# Shaping a nanobody against an Lrp/AsnC family regulator

Our target was an Lrp/AsnC family transcriptional regulator from the Terrabacteria group, possibly a single domain of it: MKAYMFINAMRGQSLALTKAIRVVGGVTGADAITGDYDIVAMVEARDLADLRTTMAGVQAIDGILKTTTCMVLSD

The starting nanobody was: QVQLQESGGGLVQPGGSLRLSCAASGSVSRVLLFGWYRQPPGKQREWVATINKNGKTEYADSVKGRFAISRDNAKNTVYLQMNDLKPEDTAVYYCNAVWPGGSSWGQGTQVTVSS

Predicted starting complex, target first:
Amino acid sequence: MKAYMFINAMRGQSLALTKAIRVVGGVTGADAITGDYDIVAMVEARDLADLRTTMAGVQAIDGILKTTTCMVLSD
Amino acid sequence: QVQLQESGGGLVQPGGSLRLSCAASGSVSRVLLFGWYRQPPGKQREWVATINKNGKTEYADSVKGRFAISRDNAKNTVYLQMNDLKPEDTAVYYCNAVWPGGSSWGQGTQVTVSS
């Protein structure tokens, strides 16, 4: 299963924390972006338990303020 | 719950080296990420390096090529090898652990790089 995480980070830390996010198991990509969110991460997981573990890892990184996870509706 | 204890800080001249250690205890098998952060005098705490349970690492640009994070699973210890130290590396260094139920911080260890 595939998901996107949309992330807000502490001011001035988005580029650095994008690198830290890429270390979390299940994260296949992360980029600092413009707009209402600071970072977007791509996540691949075998099941919902793995997805929740990846989400918890990202959420607990110091400087991460908020995350919103969106599941990909696949065909 | 994971408890962390840092050691290895001190005073060193520019160009010198130090190795920081972070001894972890408690529910260490649940830890997803270990990391090092630092707080320079009068500045906000900043990320330095992260290692996951599979040994994957990443570094802040300011330390890449000079610092190396590693872990010894048998000793439940995480290391930060700091080489080619510069005055701007002066900070309190904190070890951090992340698991599904939360995160933990050590007490910090002072690193001072000065002539």

Every structure and binding effect we will discuss was computed, and none was measured. Numbering runs sequentially along each chain rather than following an antibody scheme.

The site was mostly helical. Around target Val23 gathered binder Leu33, Thr50, Asn52 and Glu58, while binder Leu32 and Val98 covered the stretch from target Thr53 to Ala60. The nanobody's framework took part too: Trp47 lay over target Ala16 and Ala20, and Arg45 and Asp61 formed salt bridges with target Asp62 and Lys19, respectively.

Each round began from the best design so far, which we will call the reference. All substitutions were in the binder.

## Round 1

We begin with Val28Ile in CDR1, and Trp99Leu and Ser103Glu in CDR3. Val28 and Trp99 had no consistent target contact, and Ser103 grazed target Ala60.

The predicted effect was strongly negative, with no reliable binding pose. The glutamate may have been repelled by nearby target Asp62, although we cannot separate the three changes. The starting design remained the reference.

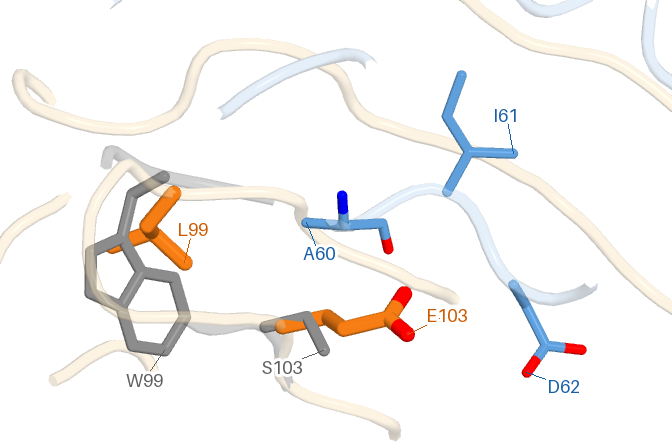
Ser103Glu and Trp99Leu are overlaid on the reference pose, with old side chains gray, new ones orange, and target Ala60, Ile61 and Asp62 blue. Throughout, dashed lines are the polar contacts of just the one model drawn; only those that persist from model to model count as bonds in the text.

## Round 2

Next came Lys56Arg and Glu58Asp in CDR2, with Pro100Gly in CDR3. Lys56 hydrogen-bonded to the backbone of target Arg22, Glu58 rested against target Lys19 and Val23, and Pro100 brushed target Ala56.

The set was predicted to be severely damaging and was dropped. No convincing complex emerged. Aspartate keeps the charge but is one carbon shorter, so it may have fallen short of its partners, while glycine may have loosened CDR3.

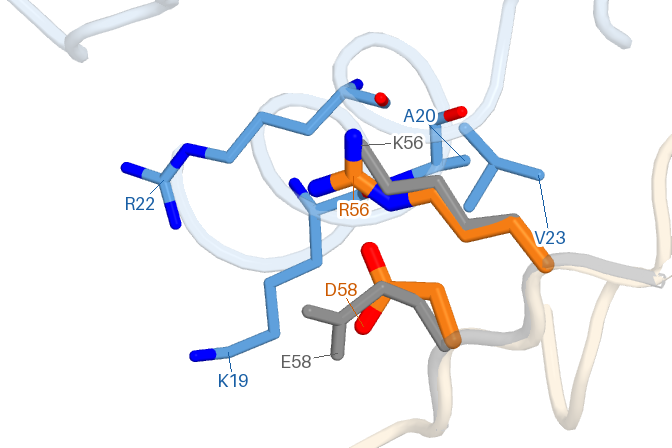
Lys56Arg and Glu58Asp are overlaid on the reference pose beside target Lys19, Arg22 and Val23.

## Round 3

This round combined Glu58Tyr, Pro100Leu and Gly102Asn. Glu58 lay along target Lys19 and Val23, while Pro100 and Gly102 just reached target Ala56 and Ala60, respectively.

These substitutions were expected to hurt badly, and the reference stood. The nanobody could not be placed with confidence. Perhaps a bulky, neutral tyrosine was a poor replacement for an acid beside a positively charged lysine.

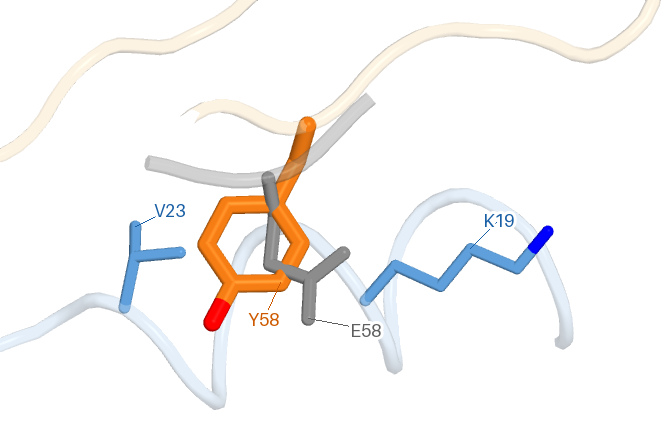
Glu58Tyr appears with target Lys19 and Val23.

## Round 4

Leu33Ala and Glu58Thr shortened two side chains that met target Val23. Leu33, in CDR1, also contacted target Val24 and Ile61, and Glu58 also contacted target Lys19.

The pair had a large negative predicted effect and was set aside. There was no dependable pose, plausibly because trimming both residues left too little cover for the hydrophobic patch around Val23.

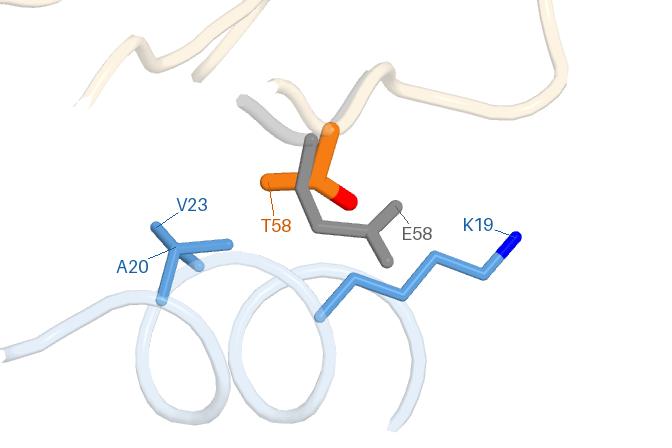
Glu58Thr is shown near target Lys19, Ala20 and Val23.

## Round 5

Glu58Val, facing target Lys19 and Val23, came with Val98Tyr in CDR3. Val98 sat against target Gly57 and Ala60.

The prediction was of severe damage, with no credible pose, so neither was kept. Glycine and alanine let a partner come close to the helix, and there may have been no room for tyrosine. The loss of Glu58 could equally have been responsible.

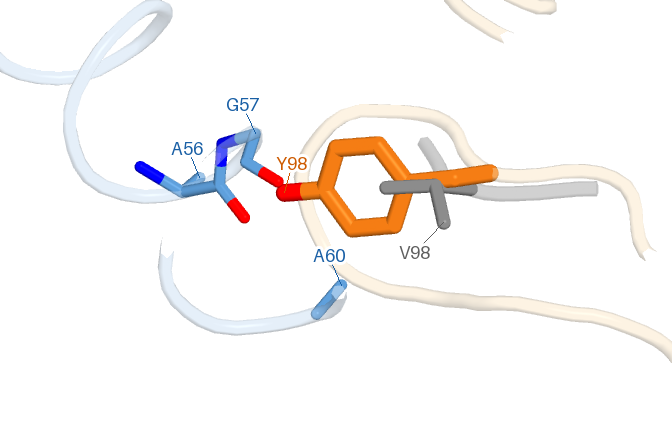
Val98Tyr is drawn with target Ala56, Gly57 and Ala60.

## Round 6

Here the substitutions were Leu33Asp, Ile51Val and Ser103Arg. Leu33 nestled among target Val23, Val24 and Ile61. Ile51, in CDR2, skimmed target Val23, and Ser103 skimmed target Ala60.

The combination was expected to hurt greatly and was discarded. Its placement was uncertain. My first suspect is Asp33, since burying a charge among hydrocarbon side chains is costly.

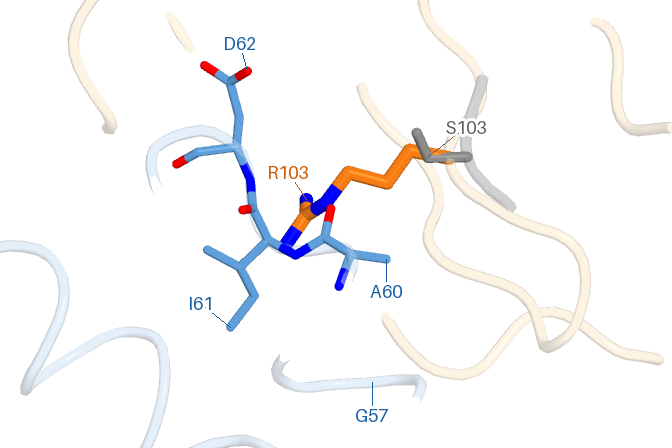
Ser103Arg is overlaid on the reference pose near target Ala60, Ile61 and Asp62.

## Round 7

Lys56Arg returned, now with Tyr59His in CDR2. Lys56 hydrogen-bonded to the target's Arg22 backbone, and Tyr59 lightly touched target Lys19.

The pair was predicted to be tolerated, with essentially no change, so the reference stayed. Arg56 kept the hydrogen bond and His59 the light contact, while binder Lys64 came near the like charge of target Lys19. Either long donor seemed to serve at position 56, which points to Glu58Asp or Pro100Gly as the trouble in round 2.

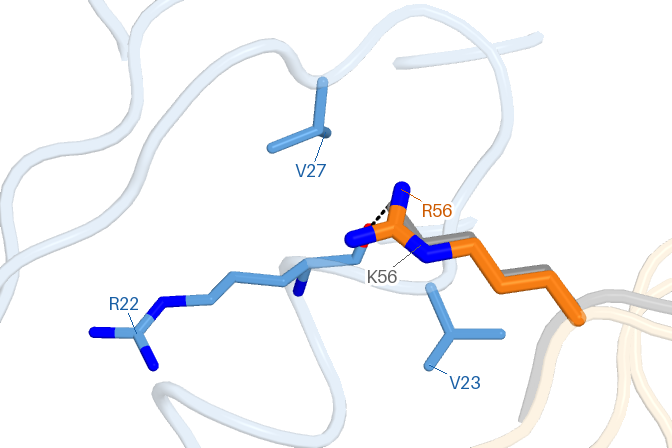
Lys56Arg appears beside target Arg22, Val23 and Val27.

## Round 8

Asn54Glu in CDR2 was paired with Gly101Ala in CDR3. Neither original residue had a lasting contact with the target.

The predicted effect was positive, and this variant became the reference. The new residues had no lasting contacts either, so the interface does not explain the gain. Alanine may have steadied the loop, but neither substitution was tested alone.

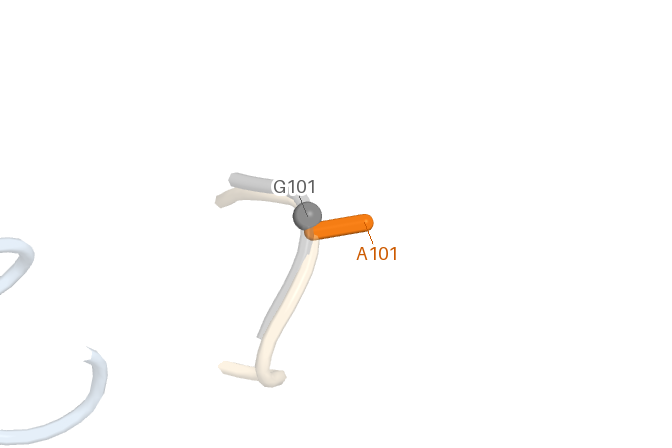
Gly101Ala is shown with no target residue near enough to draw.

## Round 9

Now consider Thr50Ser, Asn52Pro and Ser103Tyr. In CDR2, Thr50 and Asn52 both pressed against target Val23, and Asn52 also hydrogen-bonded to its backbone. Ser103 grazed target Ala60.

This set was predicted to be highly damaging and went no further. No trustworthy pose was found. Proline cannot donate a hydrogen bond and might have bent CDR2, making it a likely contributor.

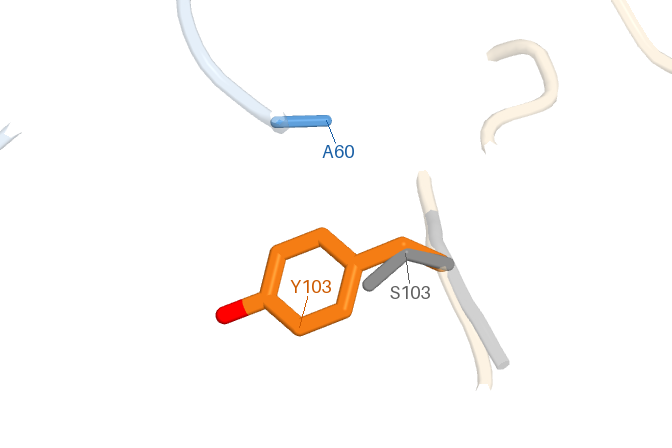
Ser103Tyr is overlaid on the reference pose next to target Ala60.

## Round 10

Leu32Phe in CDR1 joined Ile51Val and Glu58Asp. On the target, Leu32 leaned on Thr53, Ile51 brushed Val23, and Glu58 lay against Lys19 and Val23.

The predicted effect was sharply negative, leaving the reference in place. As in round 2, a variant carrying Asp58 had no settled pose. That suggests charge alone was insufficient there, though the phenylalanine might also have crowded target Thr53.

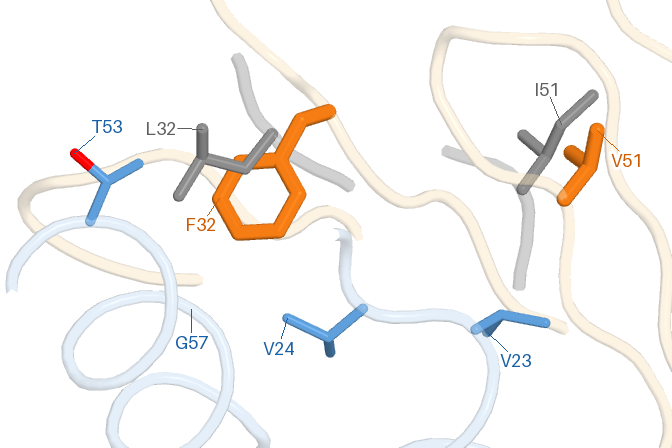
Leu32Phe and Ile51Val are drawn with target Val23, Val24, Thr53 and Gly57.

## Round 11

Ile51Leu and Glu58Tyr both fell within CDR2. Ile51 had only marginal contact with target Val23, whereas Glu58 rested on it and on target Lys19.

The pair was expected to hurt severely and was not retained. Like every variant that replaced Glu58, it lacked a reliable pose. We can infer that glutamate's length and charge suited this spot, although it was never changed alone.

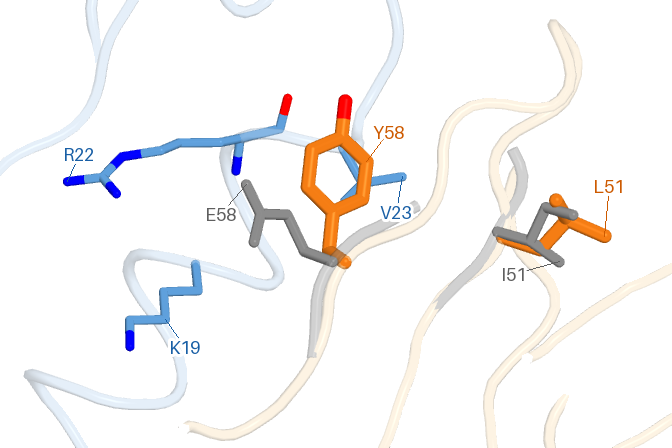
Glu58Tyr and Ile51Leu are overlaid on the reference pose by target Lys19, Arg22 and Val23.

## Round 12

This round brought Leu33Val, Trp99Phe and Gly102Ala. Leu33 contacted target Val23, Val24 and Ile61, while Trp99 and Gly102 had no consistent target partner in this reference.

The set was predicted to be advantageous, and all three entered the reference. Val33 kept both target valines but no longer reached Ile61. Phe99 skimmed target Ala56, Gly57 and Ala60, and Ala102 grazed Ala60. Binder Ala101 gained a backbone-to-backbone hydrogen bond with target Ala56, while binder Tyr37 lost its bond to the target's Asp62 backbone. CDR3 may have settled closer to the helix, though no single substitution can take the credit.

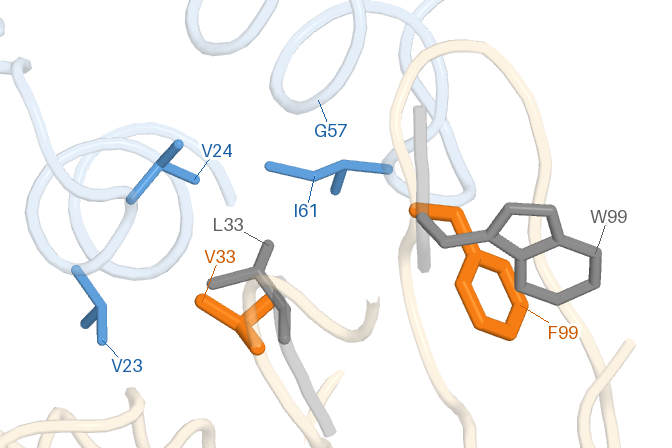
Leu33Val and Trp99Phe appear with target Val23, Val24, Gly57 and Ile61.

## Round 13

Thr50Ile and Lys56Gln followed. Thr50 sat against target Val23, and Lys56 hydrogen-bonded to the target's Arg22 backbone.

The predicted effect was negative, and both were dropped. Ile50 reached target Ala20 as well as Val23, binder Tyr37 regained its hydrogen bond, and binder Trp47 picked up target Leu17. Gln56, however, lost the bond to Arg22 and merely brushed Val23. That loss may have outweighed the added contacts, or isoleucine may have fitted less comfortably than threonine.

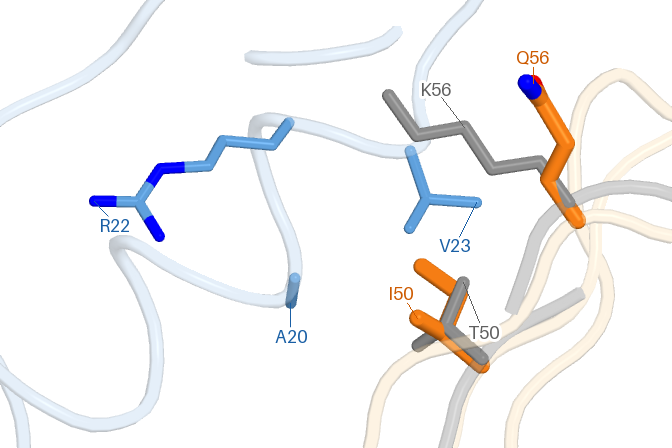
Thr50Ile and Lys56Gln are shown with target Ala20, Arg22 and Val23.

## Round 14

We turn to Ile51Phe, Phe99Asn and Ala101Ile. Ile51 grazed target Val23, Phe99 skimmed target Ala56, Gly57 and Ala60, and Ala101 made its backbone hydrogen bond with Ala56.

Heavy damage was predicted, so the reference held. Phe51 still only grazed Val23, Asn99 and Ile101 had no steady contacts, and binder Val33 lost target Val24. Even a backbone bond can depend on side chains: a bulky isoleucine or a polar asparagine may have shifted the loop.

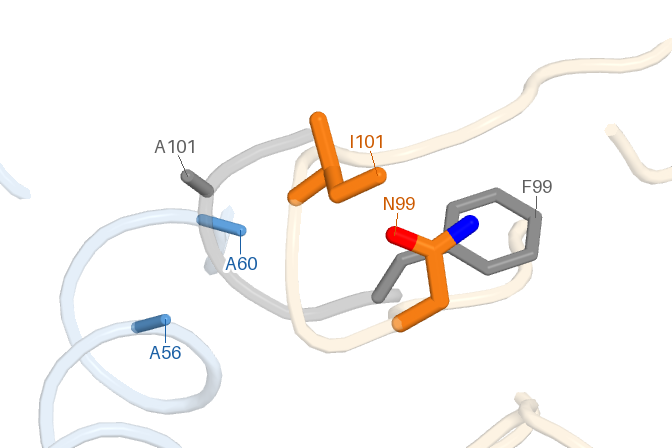
Ala101Ile and Phe99Asn are drawn near target Ala56 and Ala60.

## Round 15

Thr50Leu came with Tyr59Arg and Phe99Leu. Thr50 rested on target Val23, Tyr59 just reached target Lys19, and Phe99 lightly touched target Ala56, Gly57 and Ala60.

The set was expected to hurt and was left behind. Leu50 added target Ala20, and the light contacts persisted. Binder Trp47 gained a hydrogen bond to the target's Ala16 backbone, but binder Val98 lost Ala60. A larger residue at 50 may have nudged the nanobody, and Arg59 may have been unwelcome beside a lysine.

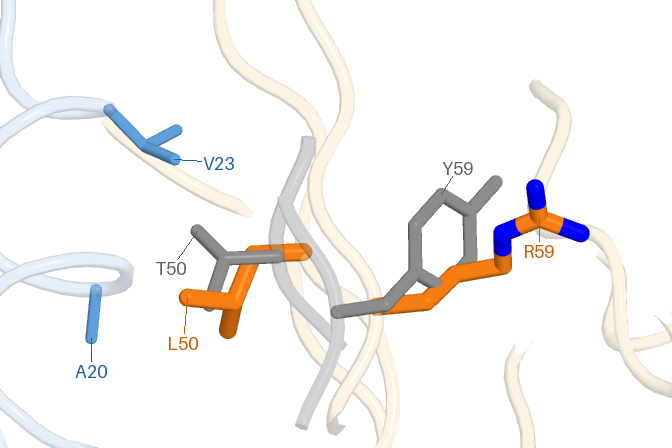
Thr50Leu and Tyr59Arg appear with target Ala20 and Val23.

## Round 16

The next substitutions were Lys56Leu, Val98Leu and Pro100Ile. Lys56 bonded to the target's Arg22 backbone, Val98 lay against target Gly57, Ala60 and Ile61, and Pro100 brushed target Thr53, Ala56 and Gly57.

The predicted effect was strongly negative, and none was kept. Leu98 retained its partners and Ile100 sat more firmly on Thr53 and Ala56. But Leu56 lost the hydrogen bond, and binder Lys64 approached target Lys19. Extra packing apparently did not make up for the missing bond, or perhaps for the loss of proline's rigidity.

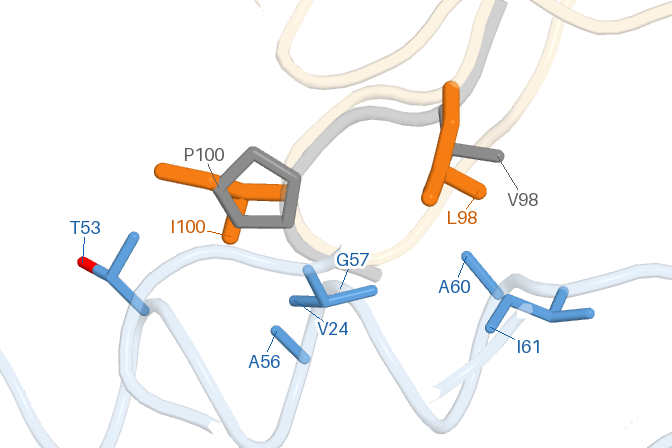
Val98Leu and Pro100Ile are shown by target Thr53, Ala56, Gly57, Ala60 and Ile61.

## Round 17

Val33Arg, Asn52Gln and Lys56Gln all faced one patch. Val33 contacted target Val23 and Val24, while Asn52 and Lys56 hydrogen-bonded to the target backbone at Val23 and Arg22, respectively.

They were predicted to be very damaging and were discarded. No convincing pose remained. As in round 6, a charge at 33 probably suited the hydrophobic patch poorly, and both hydrogen bonds were also at risk.

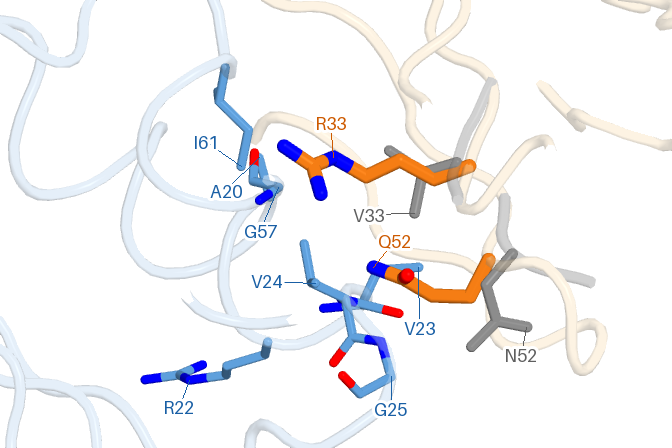
Val33Arg and Asn52Gln are overlaid on the reference pose near target Arg22, Val23, Val24 and Ile61.

## Round 18

This round combined Leu32Phe, Val98Asp and Pro100Leu. Leu32 leaned on target Thr53, Val98 covered target Gly57, Ala60 and Ile61, and Pro100 grazed the same helix.

The set was expected to hurt greatly, and the reference was unchanged. The complex could not be modelled reliably. Placing aspartate against a nonpolar surface seems the likeliest cause, though the other two may have contributed.

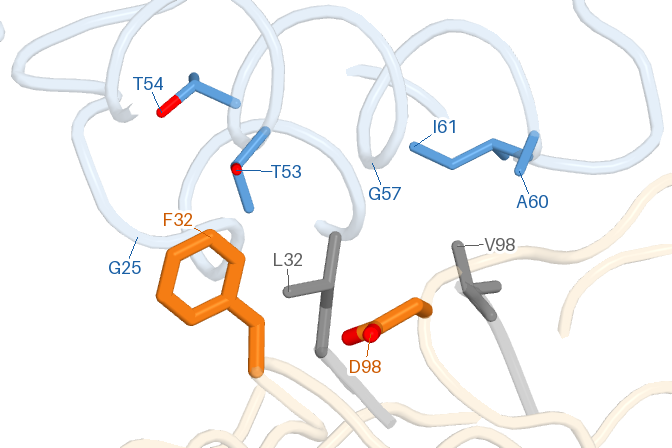
Val98Asp and Leu32Phe are drawn with target Thr53, Gly57, Ala60 and Ile61.

## The resulting design and what the target wants

The best design was the reference from round 12: QVQLQESGGGLVQPGGSLRLSCAASGSVSRVLVFGWYRQPPGKQREWVATINKEGKTEYADSVKGRFAISRDNAKNTVYLQMNDLKPEDTAVYYCNAVFPAASSWGQGTQVTVSS

It carried Leu33Val, Asn54Glu, Trp99Phe, Gly101Ala and Gly102Ala. It was predicted to be far better than the start, with a confidently modelled interface.

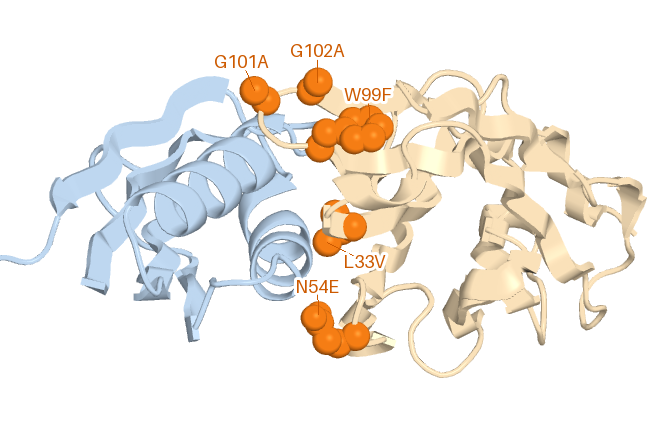
The whole final complex shows the target in pale blue and the binder in pale orange, with side chains that differ from the start as orange spheres.

So what should we take away? The predictions favored modest aliphatic side chains on the target's helices: binder Leu32 on Thr53, Val33 on Val23 and Val24, and Val98 on Gly57, Ala60 and Ile61. They also favored hydrogen bonds to the target backbone, made by Asn52, by lysine or arginine at 56, and by the backbone of a small Ala101 in a loop carrying Phe99 and Ala102.

Around these, the favored design kept a compact Thr50 on target Val23 and a long, acidic Glu58 beside target Lys19. Its framework, which was never varied, placed Trp47 and Asp61 by target Lys19, and Tyr37, Arg45 and Trp105 around target Asp62.

Because substitutions always came in groups, the warnings are inferences. The predictions argued against charge at binder positions 33 or 98, extra bulk at 32, 50, 98 or 101, replacing Glu58 or Pro100, and giving up a hydrogen bond at 52 or 56, even when more packing came in return.